# Designing a minibinder against a UspA-family protein

The target is a nucleotide-binding universal stress protein of the UspA family, from Arachidicoccus.

Target sequence: MSIVFKKMLIAVDGSPCSENAAKKGLELAVALQIPVALFSVIDRSQEIIPTDLEVKPIQTGAFLQEQARKNIRQIMEKYIPKSMEGHVHEVFTEGLPREEILLKLKEWDAEVLVVGTHGRKGLAHLLLGSTAEYLVRHAKVPVLVVPYEGKDL

Starting binder: MTIAERVQEYVAAWRANREGLDERLIADFDAEDRRLYFGYRPSSGDLVIVAIPVEDADAIEDGVEFARRVFDLAEDDQ

In silico complex, binder last:
């Protein structure tokens, strides 16, 4: 070999697709003995803007942050083996996921990106979500794409 | 040698060294995206896909090696 991949970034967003990707990515990271960043981007475009009628903000920035932290904590509790203790990092940021993930790859010098997607066809015709497709097309490192093969999404 | 021809050469060598790979390994090069895609379904596991940027010749070799390691590890989980 040569080539030793030293750092893995796993993008997570609370979906079953991203949870499955995190599970597979962590299994790979254990086998490769490399550190992992579980990276969650808080997309504030998901905030509900109050109207003049009844103001009950349901998904504020603070709420979105708490949901992201809860999601990461659940992934860590379910899938972190003892051998990875101290080698899995939680990272949170605010912004557009497609942009923040690419920036973090560069900033952290990650050597592989793991993302989940809804895959229903072969390689050349894989049905990617808009974020995953953008990442595959723009990442400068290999991207491990973990299809979630549920039929009735 | 074109990028596509080099990819075919690496894939052919990979298949020659592993029985049964023809049925479980799909490789495709997308010239517009400049991406090499490998898809692999282990004997008893879920599909695994690796998308590799191909900026230059060194990226091809590095990406193929990464894909080989990922797929070997996926197969060993059986």
């Amino acid at each position: 070999m040569s080539i030793v991949f030293k750092k893995m970034l796993i993008a997570v967003d609370g979906s079953p697709c991203s949870e499955n990707a995190a599970k597979k990515g962590l299994e790979l990271a254990v086998a490769l003995q490399i550190p992992v960043a579980l990276f969650s981007v808080i997309d504030r475009s998901q905030e509900i803007i109050p109207t003049d009628l009844e103001v009950k903000p349901i998904q504020t920035g603070a709420f979105l942050q708490e949901q992201a932290r809860k999601n990461i904590r659940q992934i860590m509790e379910k899938y972190i083996p003892k051998s990875m203790e101290g080698h899995v990092h939680e990272v949170f940021t605010e912004g557009l996921p497609r942009e923040e993930i690419l920036l973090k790859l560069k900033e952290w010098d990650a050597e592989v990106l793991v993302v989940g997607t809804h895959g229903r066809k072969g390689l050349a015709h894989l049905l990617l979500g808009s974020t995953a497709e953008y990442l595959v097309r723009h990442a400068k490192v290999p991207v491990l794409v973990v299809p979630y093969e549920g039929k009735d999404l | 040698m074109t990028i596509a021809e080099r990819v075919q050469e690496y894939v052919a060598a990979w298949r020659a060294n592993r029985e049964g790979l023809d049925e479980r390994l799909i490789a495709d090069f997308d010239a517009e995206d400049r991406r090499l895609y490998f898809g692999y379904r282990p004997s008893s596991g879920d599909l695994v896909i690796v998308a590799i940027p191909v900026e230059d010749a060194d990226a091809i070799e590095d990406g193929v090696e990464f894909a080989r390691r990922v797929f070997d590890l996926a197969e060993d989980d059986q």

Every structure and binding outcome here is a prediction from modeled complexes, not a measurement.

## The binder's second helix and first strand

The first design, A27N/F38Y/D62S/F66L, changed the binder's Phe66, which rested its ring on the target's Phe5, Val112 and Pro142. The other three residues only grazed the target: Ala27 and Phe38 at Leu123, and Asp62 at Ile3 and Phe5.

Predicted binding was weaker, so the starting binder remained the running best. Leu66 no longer reached the target's Pro142, and the binder's Ile49 lost its packing against target Val145. Leucine may have filled this hydrophobic patch less well than a ring, though any of the four substitutions could have contributed.

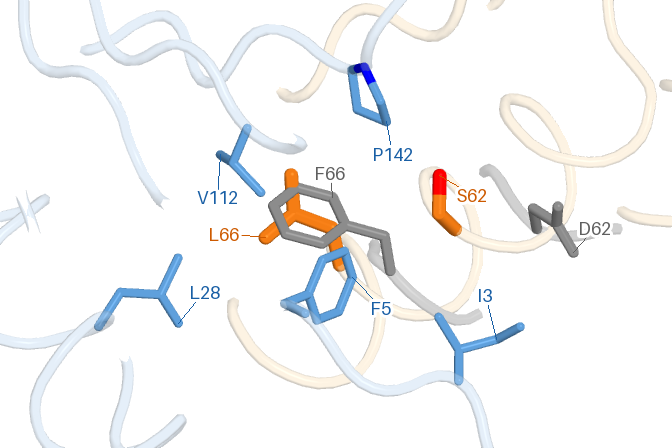
F66L and D62S near target Ile3, Phe5, Val112 and Pro142, with old side chains in gray, new ones in orange and target residues in blue. Throughout, dashed lines are the polar contacts of just the one model drawn; the text follows the consensus of the predictions, so the two can differ.

R24E reversed a charge on the binder's first strand, where Arg24 had no stable contact with the target. The model predicted stronger binding, and this became the running best. Glu24 made no lasting contact either, so the contacts did not explain the gain. A longer-range electrostatic effect was one possibility.

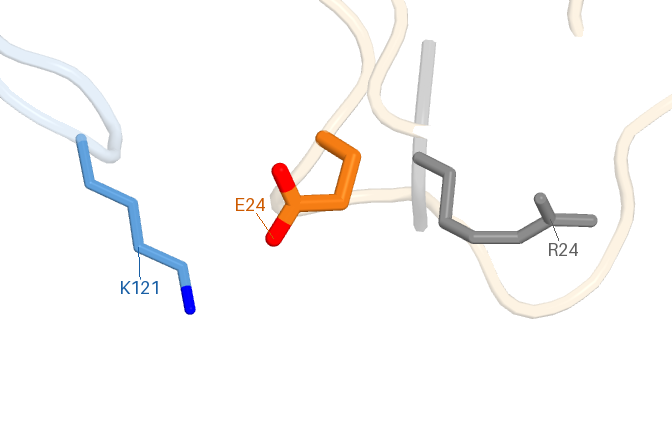
R24E, shown with the target's Lys121.

## The strand pairing and its surroundings

E23W/I49W/G63V/V70W put larger side chains at four binder positions. Ile49, on the third strand, packed against the target's Leu126 and Val145 and shared a backbone hydrogen bond with the latter. On the second helix, Val70 lay against target Leu28 and Gly63 brushed Pro142, while Glu23 made no contact.

Predicted binding was much weaker, and the design was dropped. Trp49 additionally reached the target's Leu128, and Trp70 reached Phe5 and Leu144, but the binder shifted and its Phe66 came off target Val112. The added bulk probably exceeded the available room.

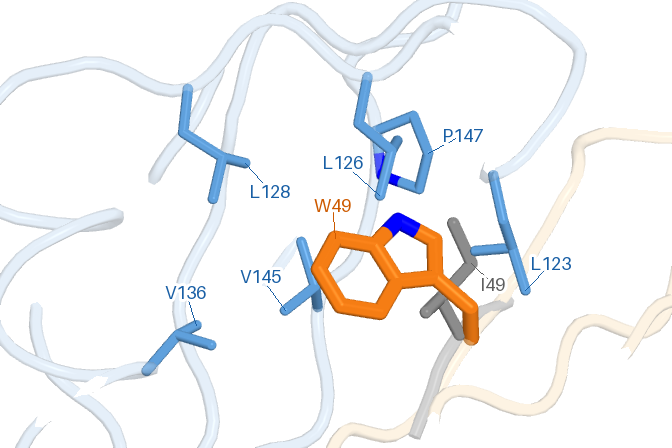
I49W among the target's Leu123, Leu126, Leu128 and Val145.

L47V shortened a binder loop residue that leaned on the target's Pro147. Binding was predicted to be weaker, and leucine stayed. Val47 only skimmed the proline, which suggested that leucine's extra reach was needed to cover that nonpolar ring.

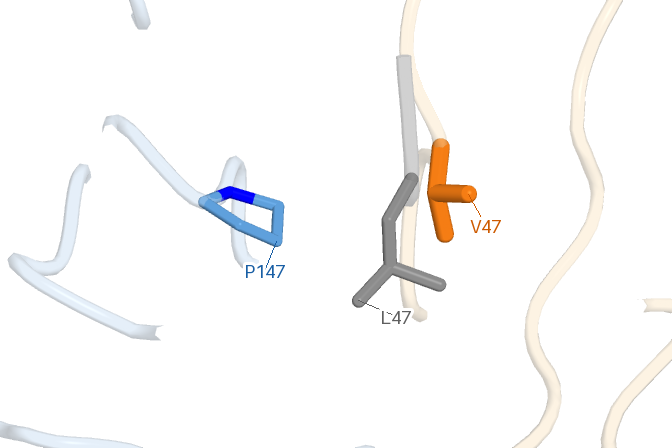
L47V beside the target's Pro147.

V48L made the opposite exchange next door, where the binder's Val48 sat against target Leu144. Stronger predicted binding made this the running best. Leu48 kept that contact and added the target's Val146 and Lys24. One more carbon apparently let it bury more nonpolar surface, perhaps including the hydrocarbon part of the lysine.

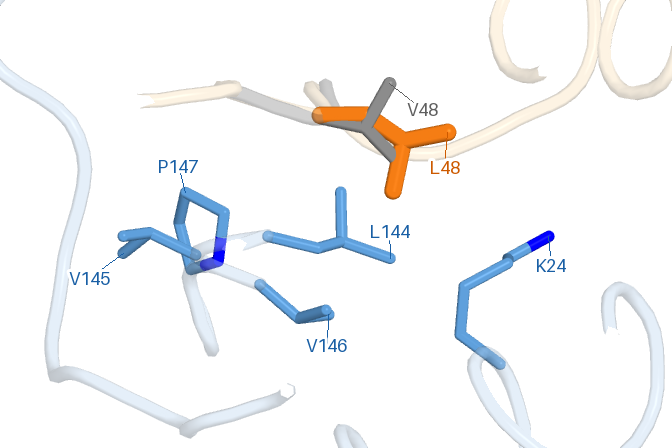
V48L with the target's Lys24, Leu144 and Val146.

## Around the edges of the interface

D28E/D33N/D77Q replaced three binder aspartates. Asp28 lay against the target's Leu123, Asp33 formed a salt bridge with target Arg137, and Asp77 had no steady partner.

All three substitutions were carried forward, because predicted binding was stronger. Asn33 stayed against Arg137 without the salt bridge, Glu28 touched Leu123 only lightly, and Gln77 grazed the target's Lys24, Glu27 and Ala31. Removing a negative charge near target Glu27 might have helped, but the contacts offered no clear explanation.

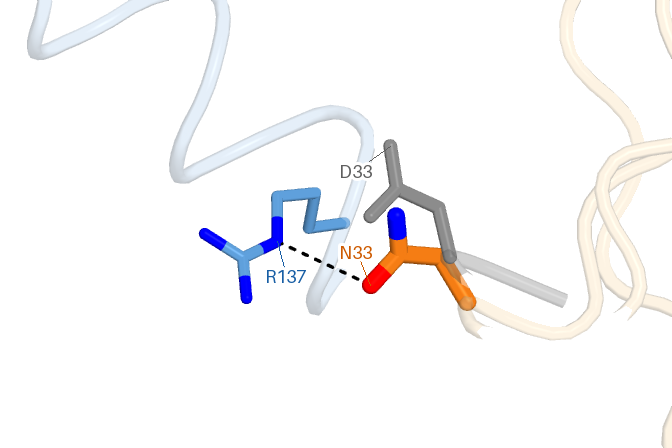
D33N next to the target's Arg137.

L25T placed a polar residue on the binder's first strand, at a leucine with no regular target contact. Predicted binding was essentially unchanged, and the running best stood. Thr25 also stayed clear of the target, although the binder's Leu48 lost touch with target Lys24.

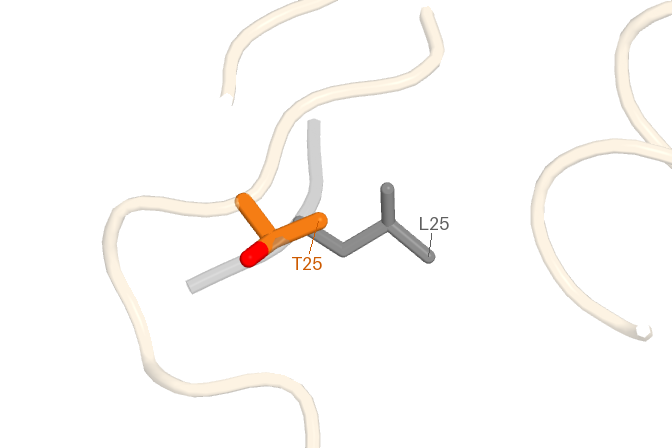
L25T, with no target residue close enough to draw.

I60L/D76A altered two residues of the binder's second helix, neither in steady contact with the target. Predicted binding came out stronger, giving a new running best. The replacements made no contacts that could account for this. Leucine and alanine both favor helices more than the residues they replaced, so the benefit may have arisen within the binder.

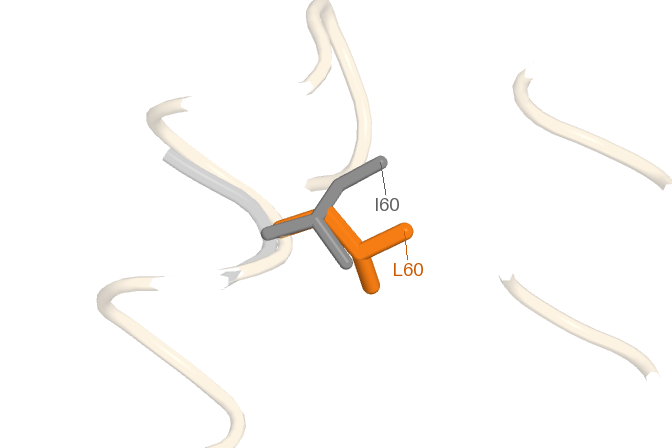
I60L, with no target residue near enough to show.

## The binder's second and third strands

R41W/V50I/A51N changed the binder's Arg41, which formed a salt bridge with target Glu149, and two third-strand residues. Val50 lightly touched the target's Pro142, Val143 and Leu144, while Ala51 packed on Val136 and shared a backbone hydrogen bond with Val143.

The prediction was for much weaker binding, and none was kept. Trp41 lay against the target's Arg120, Lys121 and Glu149 but could not form a salt bridge. Ile50 packed on Leu144, and Asn51 retained alanine's contacts. Elsewhere, the binder's Glu28, Asn33 and Leu48 each lost a packing contact. Both the missing charge pair and a polar amide pressed against valine were plausible costs.

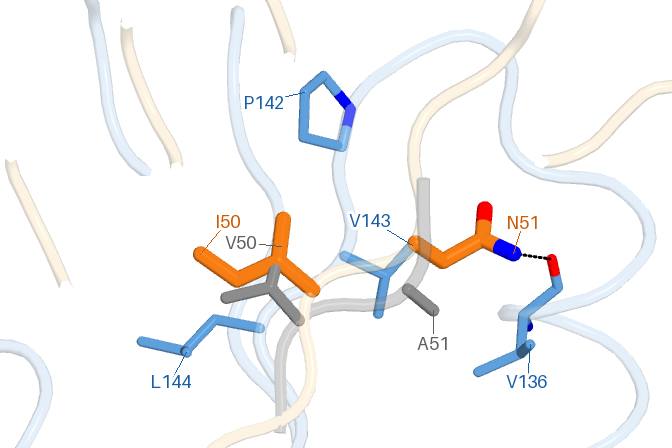
A51N and V50I facing the target's Val136, Pro142, Val143 and Leu144.

E28I/A51V/E65D again changed the binder's Ala51 beside target Val136 and Val143. It also replaced Glu28, which in the running best packed on target Leu123, and Glu65, which lay against target Ile3.

Predicted binding held about level, so the running best remained. Val51 preserved the packing and the backbone bond, suggesting that a small nonpolar residue was tolerated there. Ile28 lost contact, Asp65 only brushed Ile3, and the binder's Tyr37 came away from target Val136.

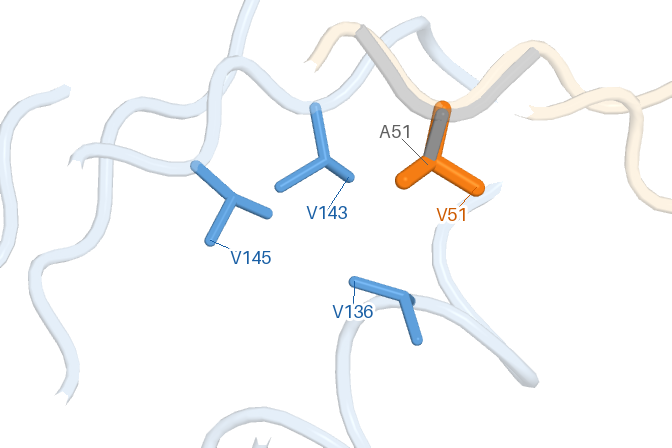
A51V with the target's Val136, Val143 and Val145.

R35M/V50Y combined a change at the binder's lightly engaged Val50 with one at its Arg35. That arginine packed on target Arg137 and hydrogen-bonded to the backbone of Val136, Arg137 and Ala139.

Predicted binding was far weaker, and the design was discarded. The model could not place the binder reliably, so its new contacts were unknown. Methionine cannot donate arginine's side-chain hydrogen bonds, and tyrosine may have crowded the paired strands.

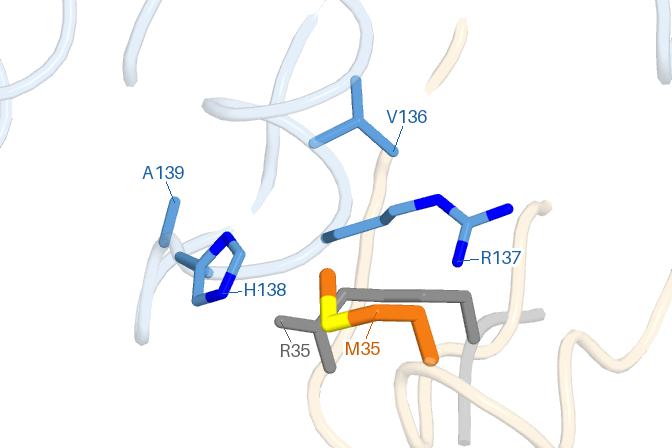
R35M, overlaid on the earlier design's pose, near the target's Val136, Arg137 and Ala139.

## The binder's outlying positions

L25T came up again on the updated running best, where the binder's Leu25 still had no target partner. Once more, predicted binding hardly moved, and leucine stayed. Thr25 made no contact, though this time the binder's Leu73 lost its packing on target Leu28.

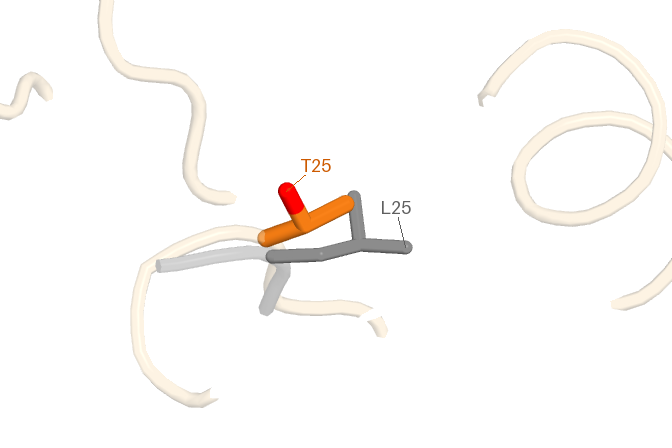
L25T, again with no target residue in drawing range.

D56T removed a charge from a binder loop residue that had no stable target contact. It made little difference to predicted binding and was not adopted. Thr56 remained apart from the target, and a hydrogen bond from the binder's Asn33 to target Arg137 disappeared at no evident cost.

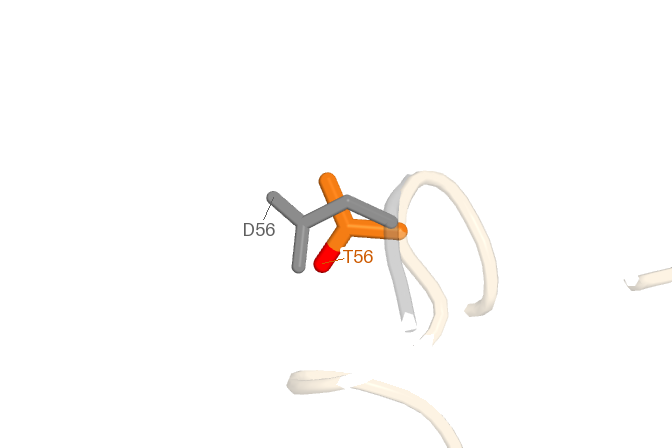
D56T, with no target residue close enough to include.

Q77E put a negative charge back near the end of the binder's second helix, where Gln77 grazed target Glu27. Predicted binding was about the same, and glutamine was retained. Glu77 made no steady contact. This weakened the idea that charge removal here explained the earlier gain, though the longer glutamate may avoid repulsion more easily than aspartate.

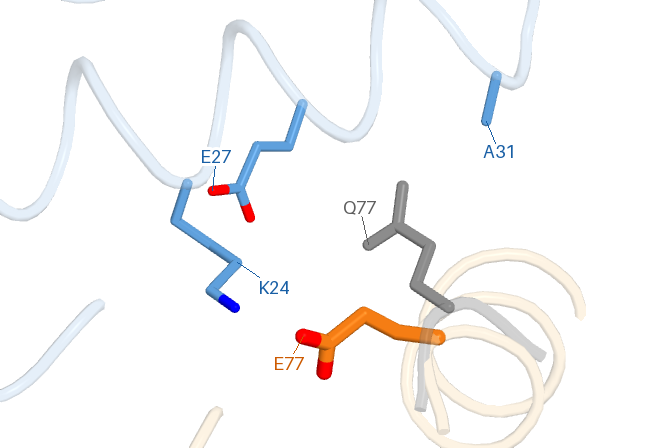
Q77E near the target's Lys24, Glu27 and Ala31.

## The binder's arginines and second helix

E24F/E28Q/R35M/R41K replaced the binder's Arg35, bonded to the target backbone at Val136, Arg137 and Ala139, and its Arg41, paired with target Glu149. Of the binder's two glutamates, Glu28 packed on target Leu123 and Glu24 had no partner.

Weaker predicted binding left the running best in place. Met35 packed on the target's Val136 without the hydrogen bonds, and Lys41 made no steady contact despite keeping the charge. Gln28 grazed target Ala124, while Phe24 found no partner. The lost arginine interactions were likely contributors, although the design also undid the helpful Glu24.

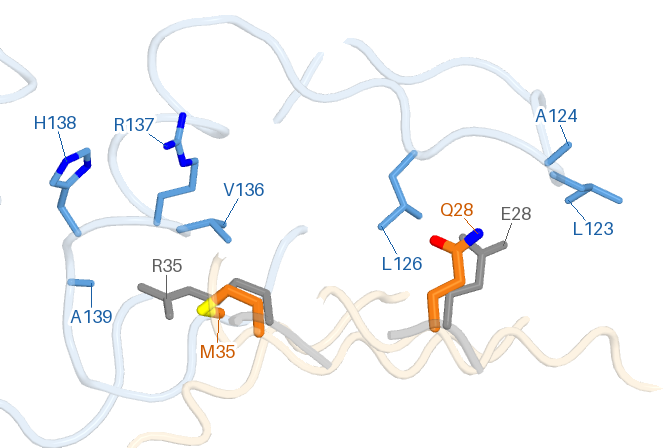
R35M and E28Q with the target's Leu123, Ala124, Val136, Arg137 and Ala139.

R35L/R41E/V50F removed the same two binder arginines and enlarged Val50, which skimmed target Pro142 through Leu144. Binding was predicted to be weaker, and the design was set aside.

Leu35 packed on the target's Val136, Glu41 brushed Lys121 and Gly122, and Phe50 lay against Leu144. Contacts also rearranged nearby, with the binder's Phe66 trading target Pro142 for Leu32. New nonpolar contacts apparently did not make up for the lost hydrogen bonds and salt bridge.

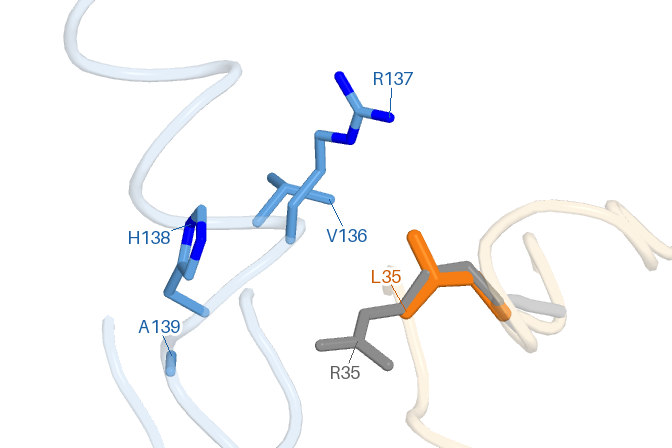
R35L beside the target's Val136, Arg137 and Ala139.

E23A/V54A/D62R/L73I changed the binder's Leu73, which packed against Leu28, Ala31 and Leu32 on a target helix. The binder's Glu23, Val54 and Asp62 had no steady contacts.

Predicted binding grew stronger, and all four substitutions were kept. Ile73 held the same helix contacts, and both alanines stayed clear of the target. Arg62 packed on target Ile3 and formed a salt bridge with Glu111, while the binder's Arg69 regained a hydrogen bond to the Ile3 backbone. Swapping an acid for a long, positive side chain near Glu111 was the most plausible benefit, but it was not tested alone.

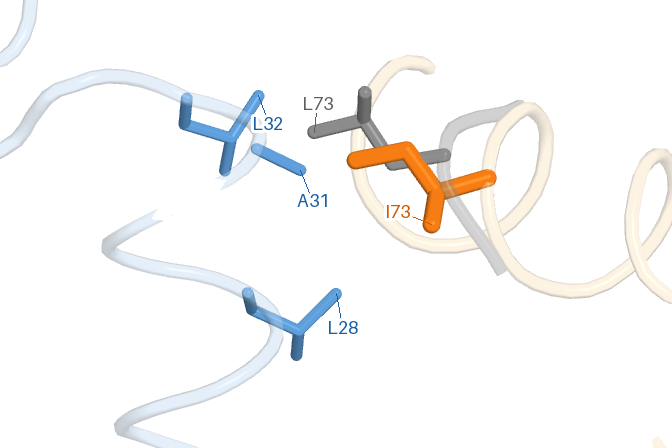
L73I against the target's Leu28, Ala31 and Leu32.

## What this target wants from a binder

That design was the best overall, with a confidently modeled interface and much stronger predicted binding than the start. It carried E23A/R24E/D28E/D33N/V48L/V54A/I60L/D62R/L73I/D76A/D77Q.

Final binder: MTIAERVQEYVAAWRANREGLDAELIAEFDAENRRLYFGYRPSSGDLLIVAIPAEDADALERGVEFARRVFDIAEAQQ

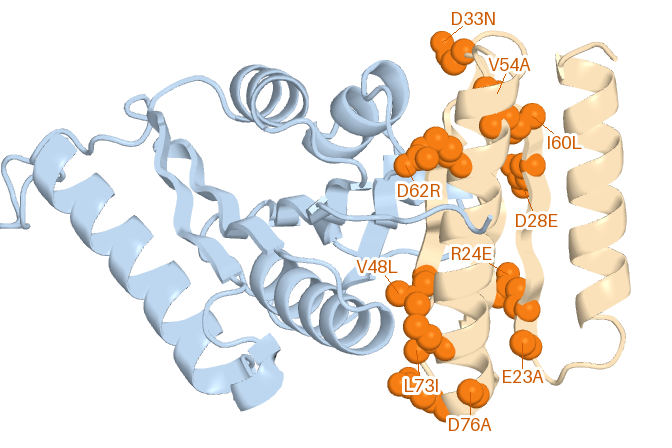
The final complex, with the target in pale blue, the binder in pale orange and side chains that differ from the start as orange spheres.

The predictions favored a binder strand paired with the target's own, with backbone bonds from binder positions 49 and 51 to target Val145 and Val143. Leucine was preferred to valine at binder positions 47 and 48, where it reached target Pro147 and Val146, respectively. Alanine or valine suited position 51.

Around that strand, the favored designs kept nonpolar packing on both sides. The binder's Ile26 and Tyr37 covered target Leu123, and its Phe66 covered Phe5, Val112 and Pro142. The binder's Val70 and a leucine or isoleucine at 73 met the target helix around Leu28. Binder arginines supplied the main polar links: Arg35 to the target backbone around Arg137, Arg41 to Glu149, Arg62 to Glu111 and Arg69 to the Ile3 backbone. Glutamate was also preferred to arginine at binder position 24, for no clear structural reason.

The predictions argued against replacing the binder's Arg35 or Arg41, shrinking its Leu47 or Phe66, enlarging its Val50, or placing tryptophans at 49 and 70. Apart from Leu47, those cautions came from combined substitutions, so the cost of each alone remained uncertain.